The target is an ANTAR domain protein from Butyrivibrio: MENVVVVFPKLDDGNKIKAVLVKNGINVDYVCTSGAQALEYVNKLNEGIVVCSYRFTDMYYTQLKEDLPDGFEMLLVASKGHWLDGEDTHIIKIGTPLKIFDLLNTVHMMFEAQTRRRKKDRVVPKFRTEEDRKVIKEAKSVLMDRNNMSESEAHAYLQKCSMDSGNSLVETAGMVICLYRC

The starting design is a 65-residue minibinder: QTFEELFEELLEALAQARNEREFRRILSYYMREFRRRFPGRESFLRMLELFLRYYRYFRRRFFRQ

Structure prediction before any mutation:
Amino acid sequence: MENVVVVFPKLDDGNKIKAVLVKNGINVDYVCTSGAQALEYVNKLNEGIVVCSYRFTDMYYTQLKEDLPDGFEMLLVASKGHWLDGEDTHIIKIGTPLKIFDLLNTVHMMFEAQTRRRKKDRVVPKFRTEEDRKVIKEAKSVLMDRNNMSESEAHAYLQKCSMDSGNSLVETAGMVICLYRC
Amino acid sequence: QTFEELFEELLEALAQARNEREFRRILSYYMREFRRRFPGRESFLRMLELFLRYYRYFRRRFFRQ
């Protein structure tokens, strides 16, 4: 379910992105040079991400974004001067020169967000396990004791960190505990 | 050395870790250094926020759960 379509006007550039992703354990389904090809490929898949430049042989990334089916999210790799969408269009952006950690971390965050959305959409009762509740409660206690937060402040802080980083609430809580115990 | 410079040093050291034991040993060393050099209560929160940016990379590499 971790599908990646790479779209760059020069095939060599797209292949470099693919090589970095594959070397780091991220499968790349297609590499192409046009928005039309990308749309053809994403329609064969049910969800994933598109990693792309600001323009292709046939269109700009904003045009491709408008036509992407639900389930596909866009990661733009371009300098800030090429960021054409001035509003919140749900396009995640990485500036150039590209840092490999930023690319890998962002791709992983996008896949985790897609997984959380799939689970949220299921018609199945949601249960937070007893272990998950314990981890979150312990992390709040750490924040309350070390940083003089109230319970509500600690809870809000964990939610903000979770949203800002793209990590789940449980993962965020686990990091608080991990850093505290070190 | 600034807080950010020490954090980058931590990231470079963690990138060289070969397993969870080495990862935790390196983290423990640097957390002690952060507490010594930046003892304010805010430094823990700054560390958390910075580390969460890279958490998935390290989790995938060392903590495949």

The site is mostly helical. Target Val142, Met175, Val176, Leu179 and Tyr180 offer a hydrophobic surface, accompanied by polar residues such as Asn147, Asn167 and Glu171. All structures and outcomes here are computed predictions, plausible but untested by experiment. Each variant mutates the incumbent, the best binder so far.

## Variant 1

What do E8D, L11F, R41P and L50R do? Of the old residues, only Arg41 holds steady contacts, hydrogen bonding to target Asn147 and Asn148.

Prediction: The set is computed to be favorable and becomes the incumbent. Pro41 keeps the backbone bond to target Asn147 and also packs against it. Proline may suit the start of helix 3, though its effect is not isolated.

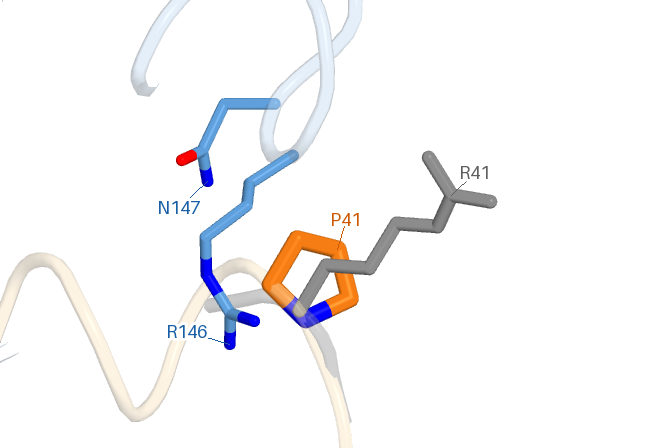
R41P beside target Arg146 and Asn147, with the old side chain gray, the new orange and target residues blue. Dashes in these pictures mark polar contacts in a single prediction; the text goes by what most predictions agree on, which may be fewer bonds.

## Variant 2

How do E42I, R56N, R60K and R64I fare? Binder Glu42 and Arg56 graze target Asn147 and Asn167, respectively; the others have no lasting partners.

Prediction: This variant is predicted to bind worse and is dropped. Lys60 pairs with target Glu112 and Ile64 reaches target Met175, but losing binder Arg59's salt bridge to target Glu171 may outweigh both.

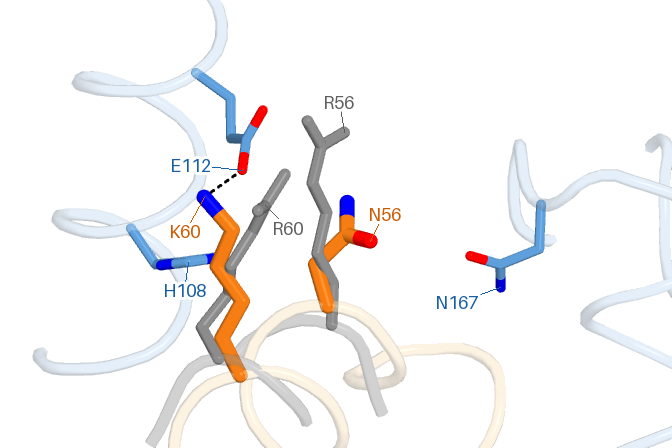
R56N and R60K with target His108, Glu112 and Asn167.

## Variant 3

What about F3L and E12R, at helix 1 positions without steady target contacts?

Prediction: The pair is predicted to bind better and is kept. The binder shifts, bringing its Met31 against target Met175 and Cys178. Arg12 brushes target Glu40, so better charge matching may contribute.

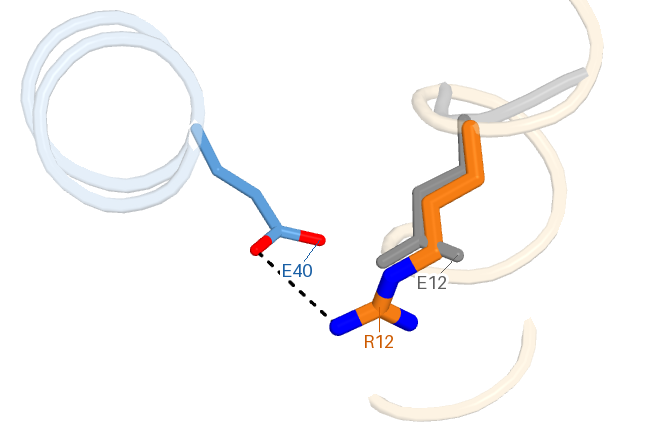
E12R with target Glu40.

## Variant 4

What follows from M31R and F44L? In helix 2, Met31 touches target Met175, Cys178 and Leu179; in helix 3, Phe44 nestles among target Val142, Arg146, Val176, Leu179 and Tyr180.

Prediction: The pair is computed to be strongly unfavorable, with no reliable placement on the target. Burying a charge and shrinking an aromatic anchor are both plausible causes.

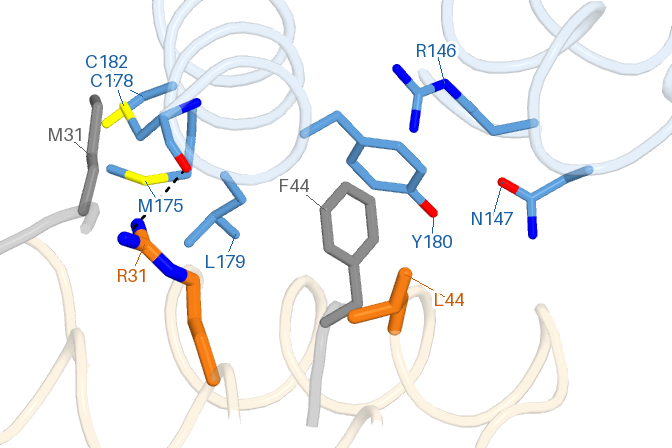
M31R and F44L with target residues including Met175, Leu179 and Tyr180.

## Variant 5

How do R56L and R61E affect helix 3? Arg56 hydrogen bonds to the backbone of target Gly166, and Arg61 forms a salt bridge with target Asp67.

Prediction: The variant is predicted to bind far worse. The binder shifts and Leu56 settles against target Glu112 and Arg116, probably a poor exchange for the two polar links.

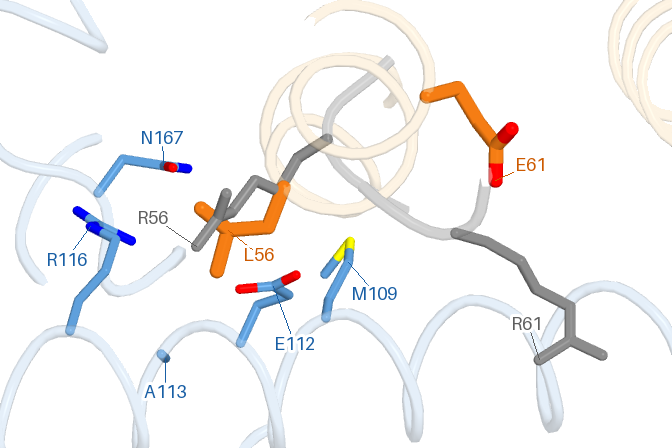
R56L and R61E with target residues including Glu112 and Arg116.

## Variant 6

What happens with R12I and L45A? Arg12 skims target Glu40, while Leu45 in helix 3 rests on target Asn147, Met149 and Tyr157.

Prediction: These mutations are computed to be highly unfavorable. Ile12 has no steady partner, and Ala45 scarcely reaches target Tyr157. Alanine likely leaves empty the space that leucine fills.

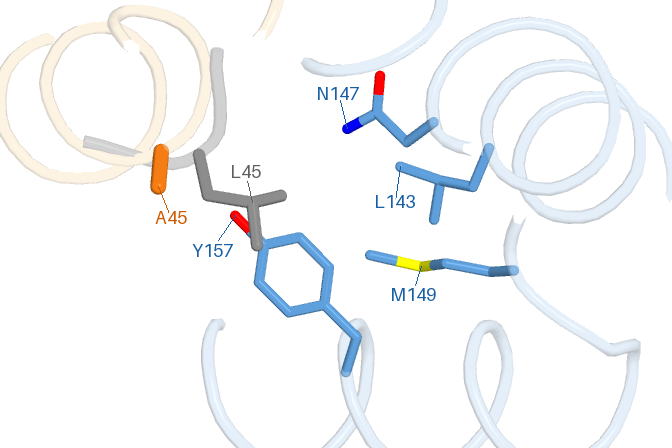
L45A with target Leu143, Asn147, Met149 and Tyr157.

## Variant 7

Do D8E and Y55H matter? Asp8 pairs with target Lys44, near the like-charged target Glu40, and Tyr55 lies against target Met175.

Prediction: The variant is predicted to bind much worse. Glu8 loses the salt bridge, while His55 retains target Met175 and hydrogen bonds to target Asn167. The lost bridge and looser helix 2 packing may be responsible.

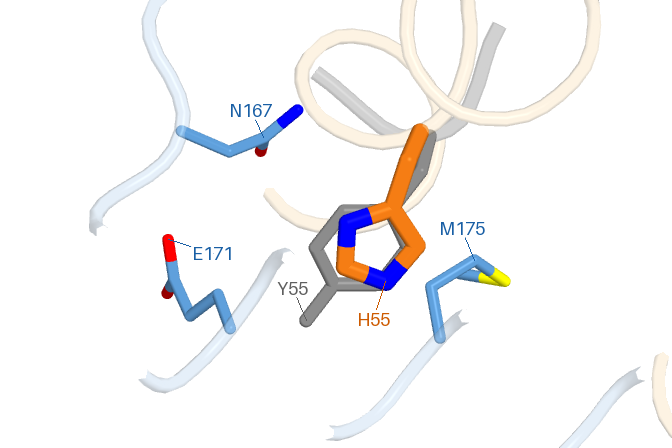
Y55H with target Asn167, Glu171 and Met175.

## Variant 8

What comes of M31A and M47V? Met31 contacts target Met175, Cys178 and Leu179; Met47 in helix 3 only grazes that leucine.

Prediction: The pair is computed to be strongly favorable and becomes the incumbent. Ala31 retains target Cys178 and Leu179, and Val47 packs against the latter. Binder Glu4, Phe11 and Arg32 gain contacts with target Lys44, Asn43 and Cys182, respectively. Smaller side chains may let the helices seat more closely, though neither mutation is tested alone.

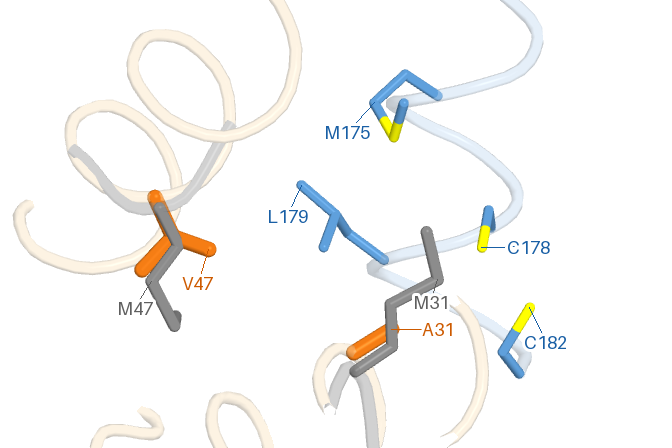
M31A and M47V with target Met175, Cys178, Leu179 and Cys182.

## Variant 9

How do P39H, L45V, L48W and L52K fare? Loop residue Pro39 bonds through its backbone to target Arg146. The three leucines cover a target surface including Tyr157, Cys161, Met175 and Leu179.

Prediction: This variant is predicted to bind far worse and has no dependable bound arrangement. Bulky tryptophan and charged lysine may disrupt the close hydrophobic fit.

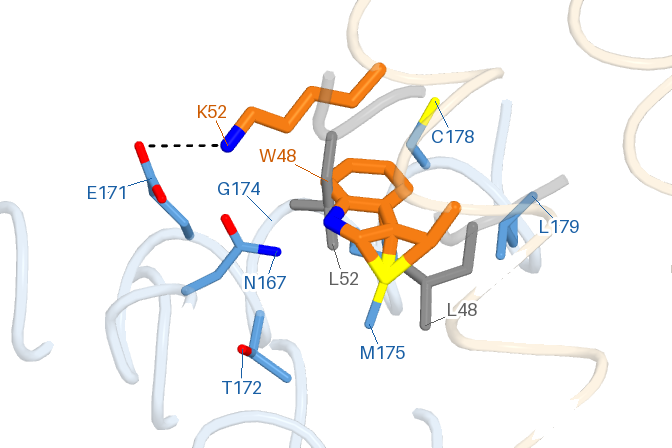
L48W and L52K with target residues including Thr172, Met175 and Leu179.

## Variant 10

What do F44S and L45K change? Phe44 fills the patch around target Val176 and Tyr180, and Leu45 meets target Asn147, Met149 and Tyr157.

Prediction: The pair is computed to be very unfavorable. Ser44 keeps only target Tyr180, and Lys45 only target Tyr157. Polar side chains probably cover this surface poorly.

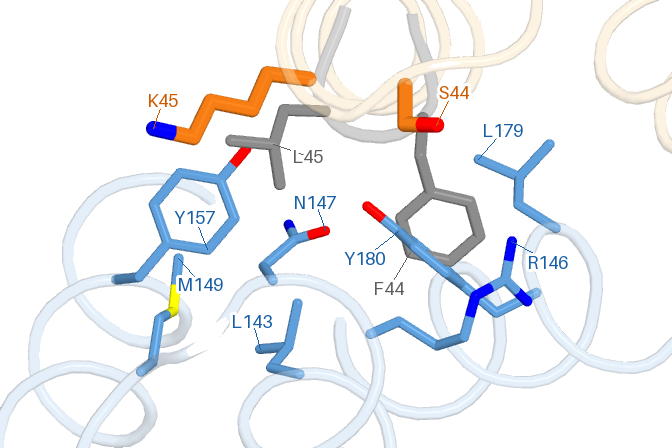
F44S and L45K with target residues including Met149, Tyr157 and Tyr180.

## Variant 11

What about R35N and F44V? From helix 2, Arg35 hydrogen bonds to the backbone of target Leu179, Tyr180 and Cys182 and leans on target Tyr180 and Arg181. Phe44 occupies the neighboring hydrophobic patch.

Prediction: The variant is predicted to bind much worse. Asn35 retains bonds only to target Leu179 and Cys182, and Val44 touches only target Tyr180. Both replacements seem to lack reach.

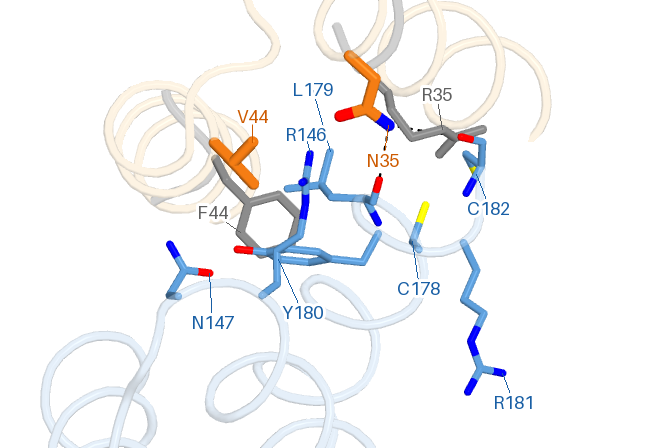
R35N and F44V with target residues including Leu179, Tyr180 and Cys182.

## Variant 12

What results from E4K, R32K, R56A and R60K? Glu4 pairs with target Lys44, and Arg32 touches target Cys182. Arg56 and Arg60 bond to the target backbone at Gly166 and Leu68, respectively.

Prediction: The set is computed to be unfavorable. The binder shifts; Lys32 keeps its contact, but the other three links disappear. Lys4 may repel target Lys44, which also loses its bridge to binder Asp8.

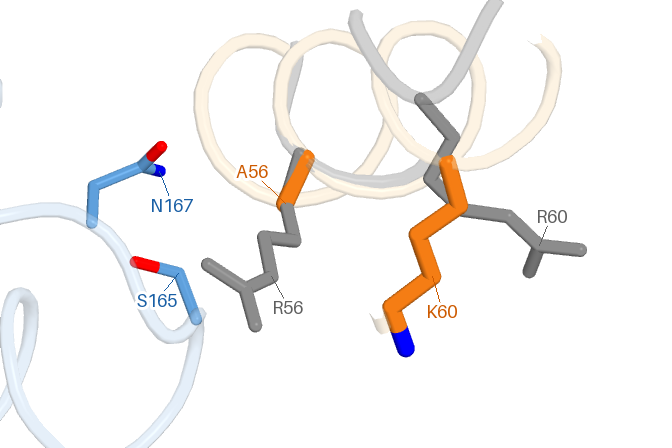
R56A and R60K with target Ser165 and Asn167.

## Variant 13

How do R35V and Y55L fare? Arg35 bonds to the target's C-terminal backbone, and Tyr55 rests on target Asn167 and Met175.

Prediction: This pair is predicted to bind far worse. Val35 merely packs against target Cys182, and Leu55 hardly reaches tyrosine's partners. Valine's side chain cannot donate hydrogen bonds, which likely contributes.

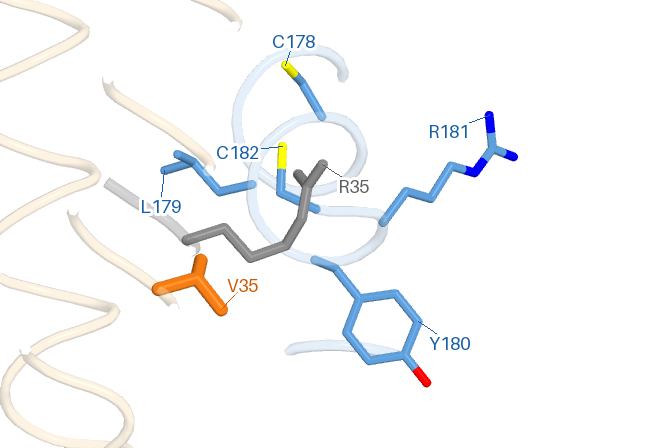
R35V with target Cys178 through Cys182.

## Variant 14

What happens with V47H and R56D? Val47 sits against target Leu179, and Arg56 bonds to target Gly166.

Prediction: The mutations are computed to be strongly unfavorable, leaving the binder's placement uncertain. Histidine may fit poorly against leucine, and aspartate cannot replace arginine as a hydrogen bond donor.

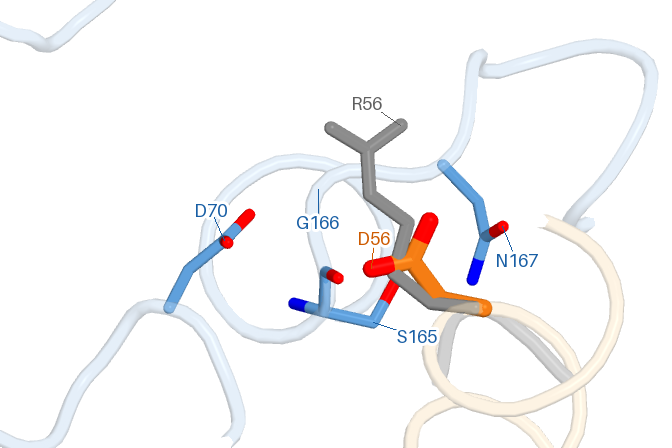
R56D with target Asp70, Ser165, Gly166 and Asn167.

## Variant 15

What do R35I, P39L, V47A and E49P do? The old residues engage the target's C-terminal backbone, Arg146, Leu179 and Tyr157, respectively.

Prediction: The variant is predicted to bind far worse, with no trustworthy contacts to explain why. Proline within helix 3 may distort it, and isoleucine cannot supply arginine's hydrogen bonds.

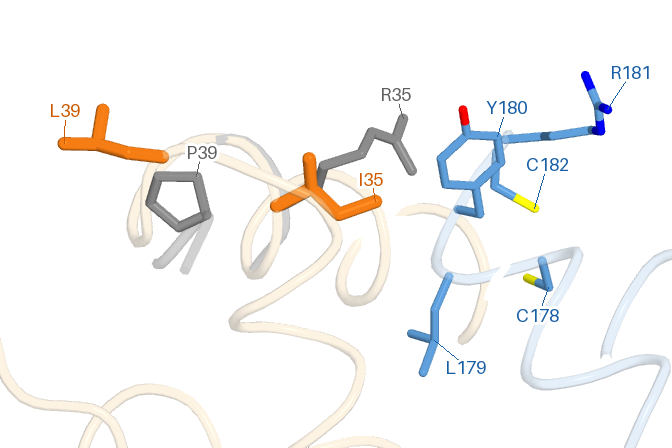
R35I and P39L with target Cys178 through Cys182.

## The resulting design

The best design is variant 8, predicted to bind far better than the start. It carries F3L, E8D, L11F, E12R, M31A, R41P, M47V and L50R.

Its sequence is: QTLEELFDELFRALAQARNEREFRRILSYYAREFRRRFPGPESFLRVLERFLRYYRYFRRRFFRQ

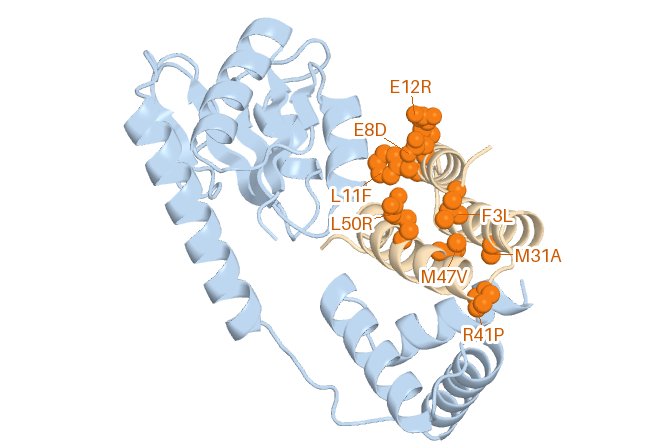
The final complex, with the target pale blue, the binder pale orange and mutated side chains as orange spheres.

## What does this target want?

The predictions favor a hydrophobic face on binder helix 3: aromatic Phe44, leucines at 45, 48 and 52, and Phe51 and Tyr55 over target Met175. Compact nonpolar residues at binder positions 31 and 47 appear to suit target Leu179.

Around this core, they favor binder Arg35 bonding to the target's C-terminal backbone, Arg56 reaching target Gly166, and Arg59 pairing with target Glu171. On helix 1, Glu4 and Asp8 complement target Lys44, Arg12 complements target Glu40, and Phe11 adds packing.

Because the mutations come in groups, single-position lessons remain inferences. With that caution, the predictions argue against shrinking binder positions 44 or 45, putting charge into the hydrophobic face, replacing Arg35 or Arg56, or placing proline in the middle of helix 3.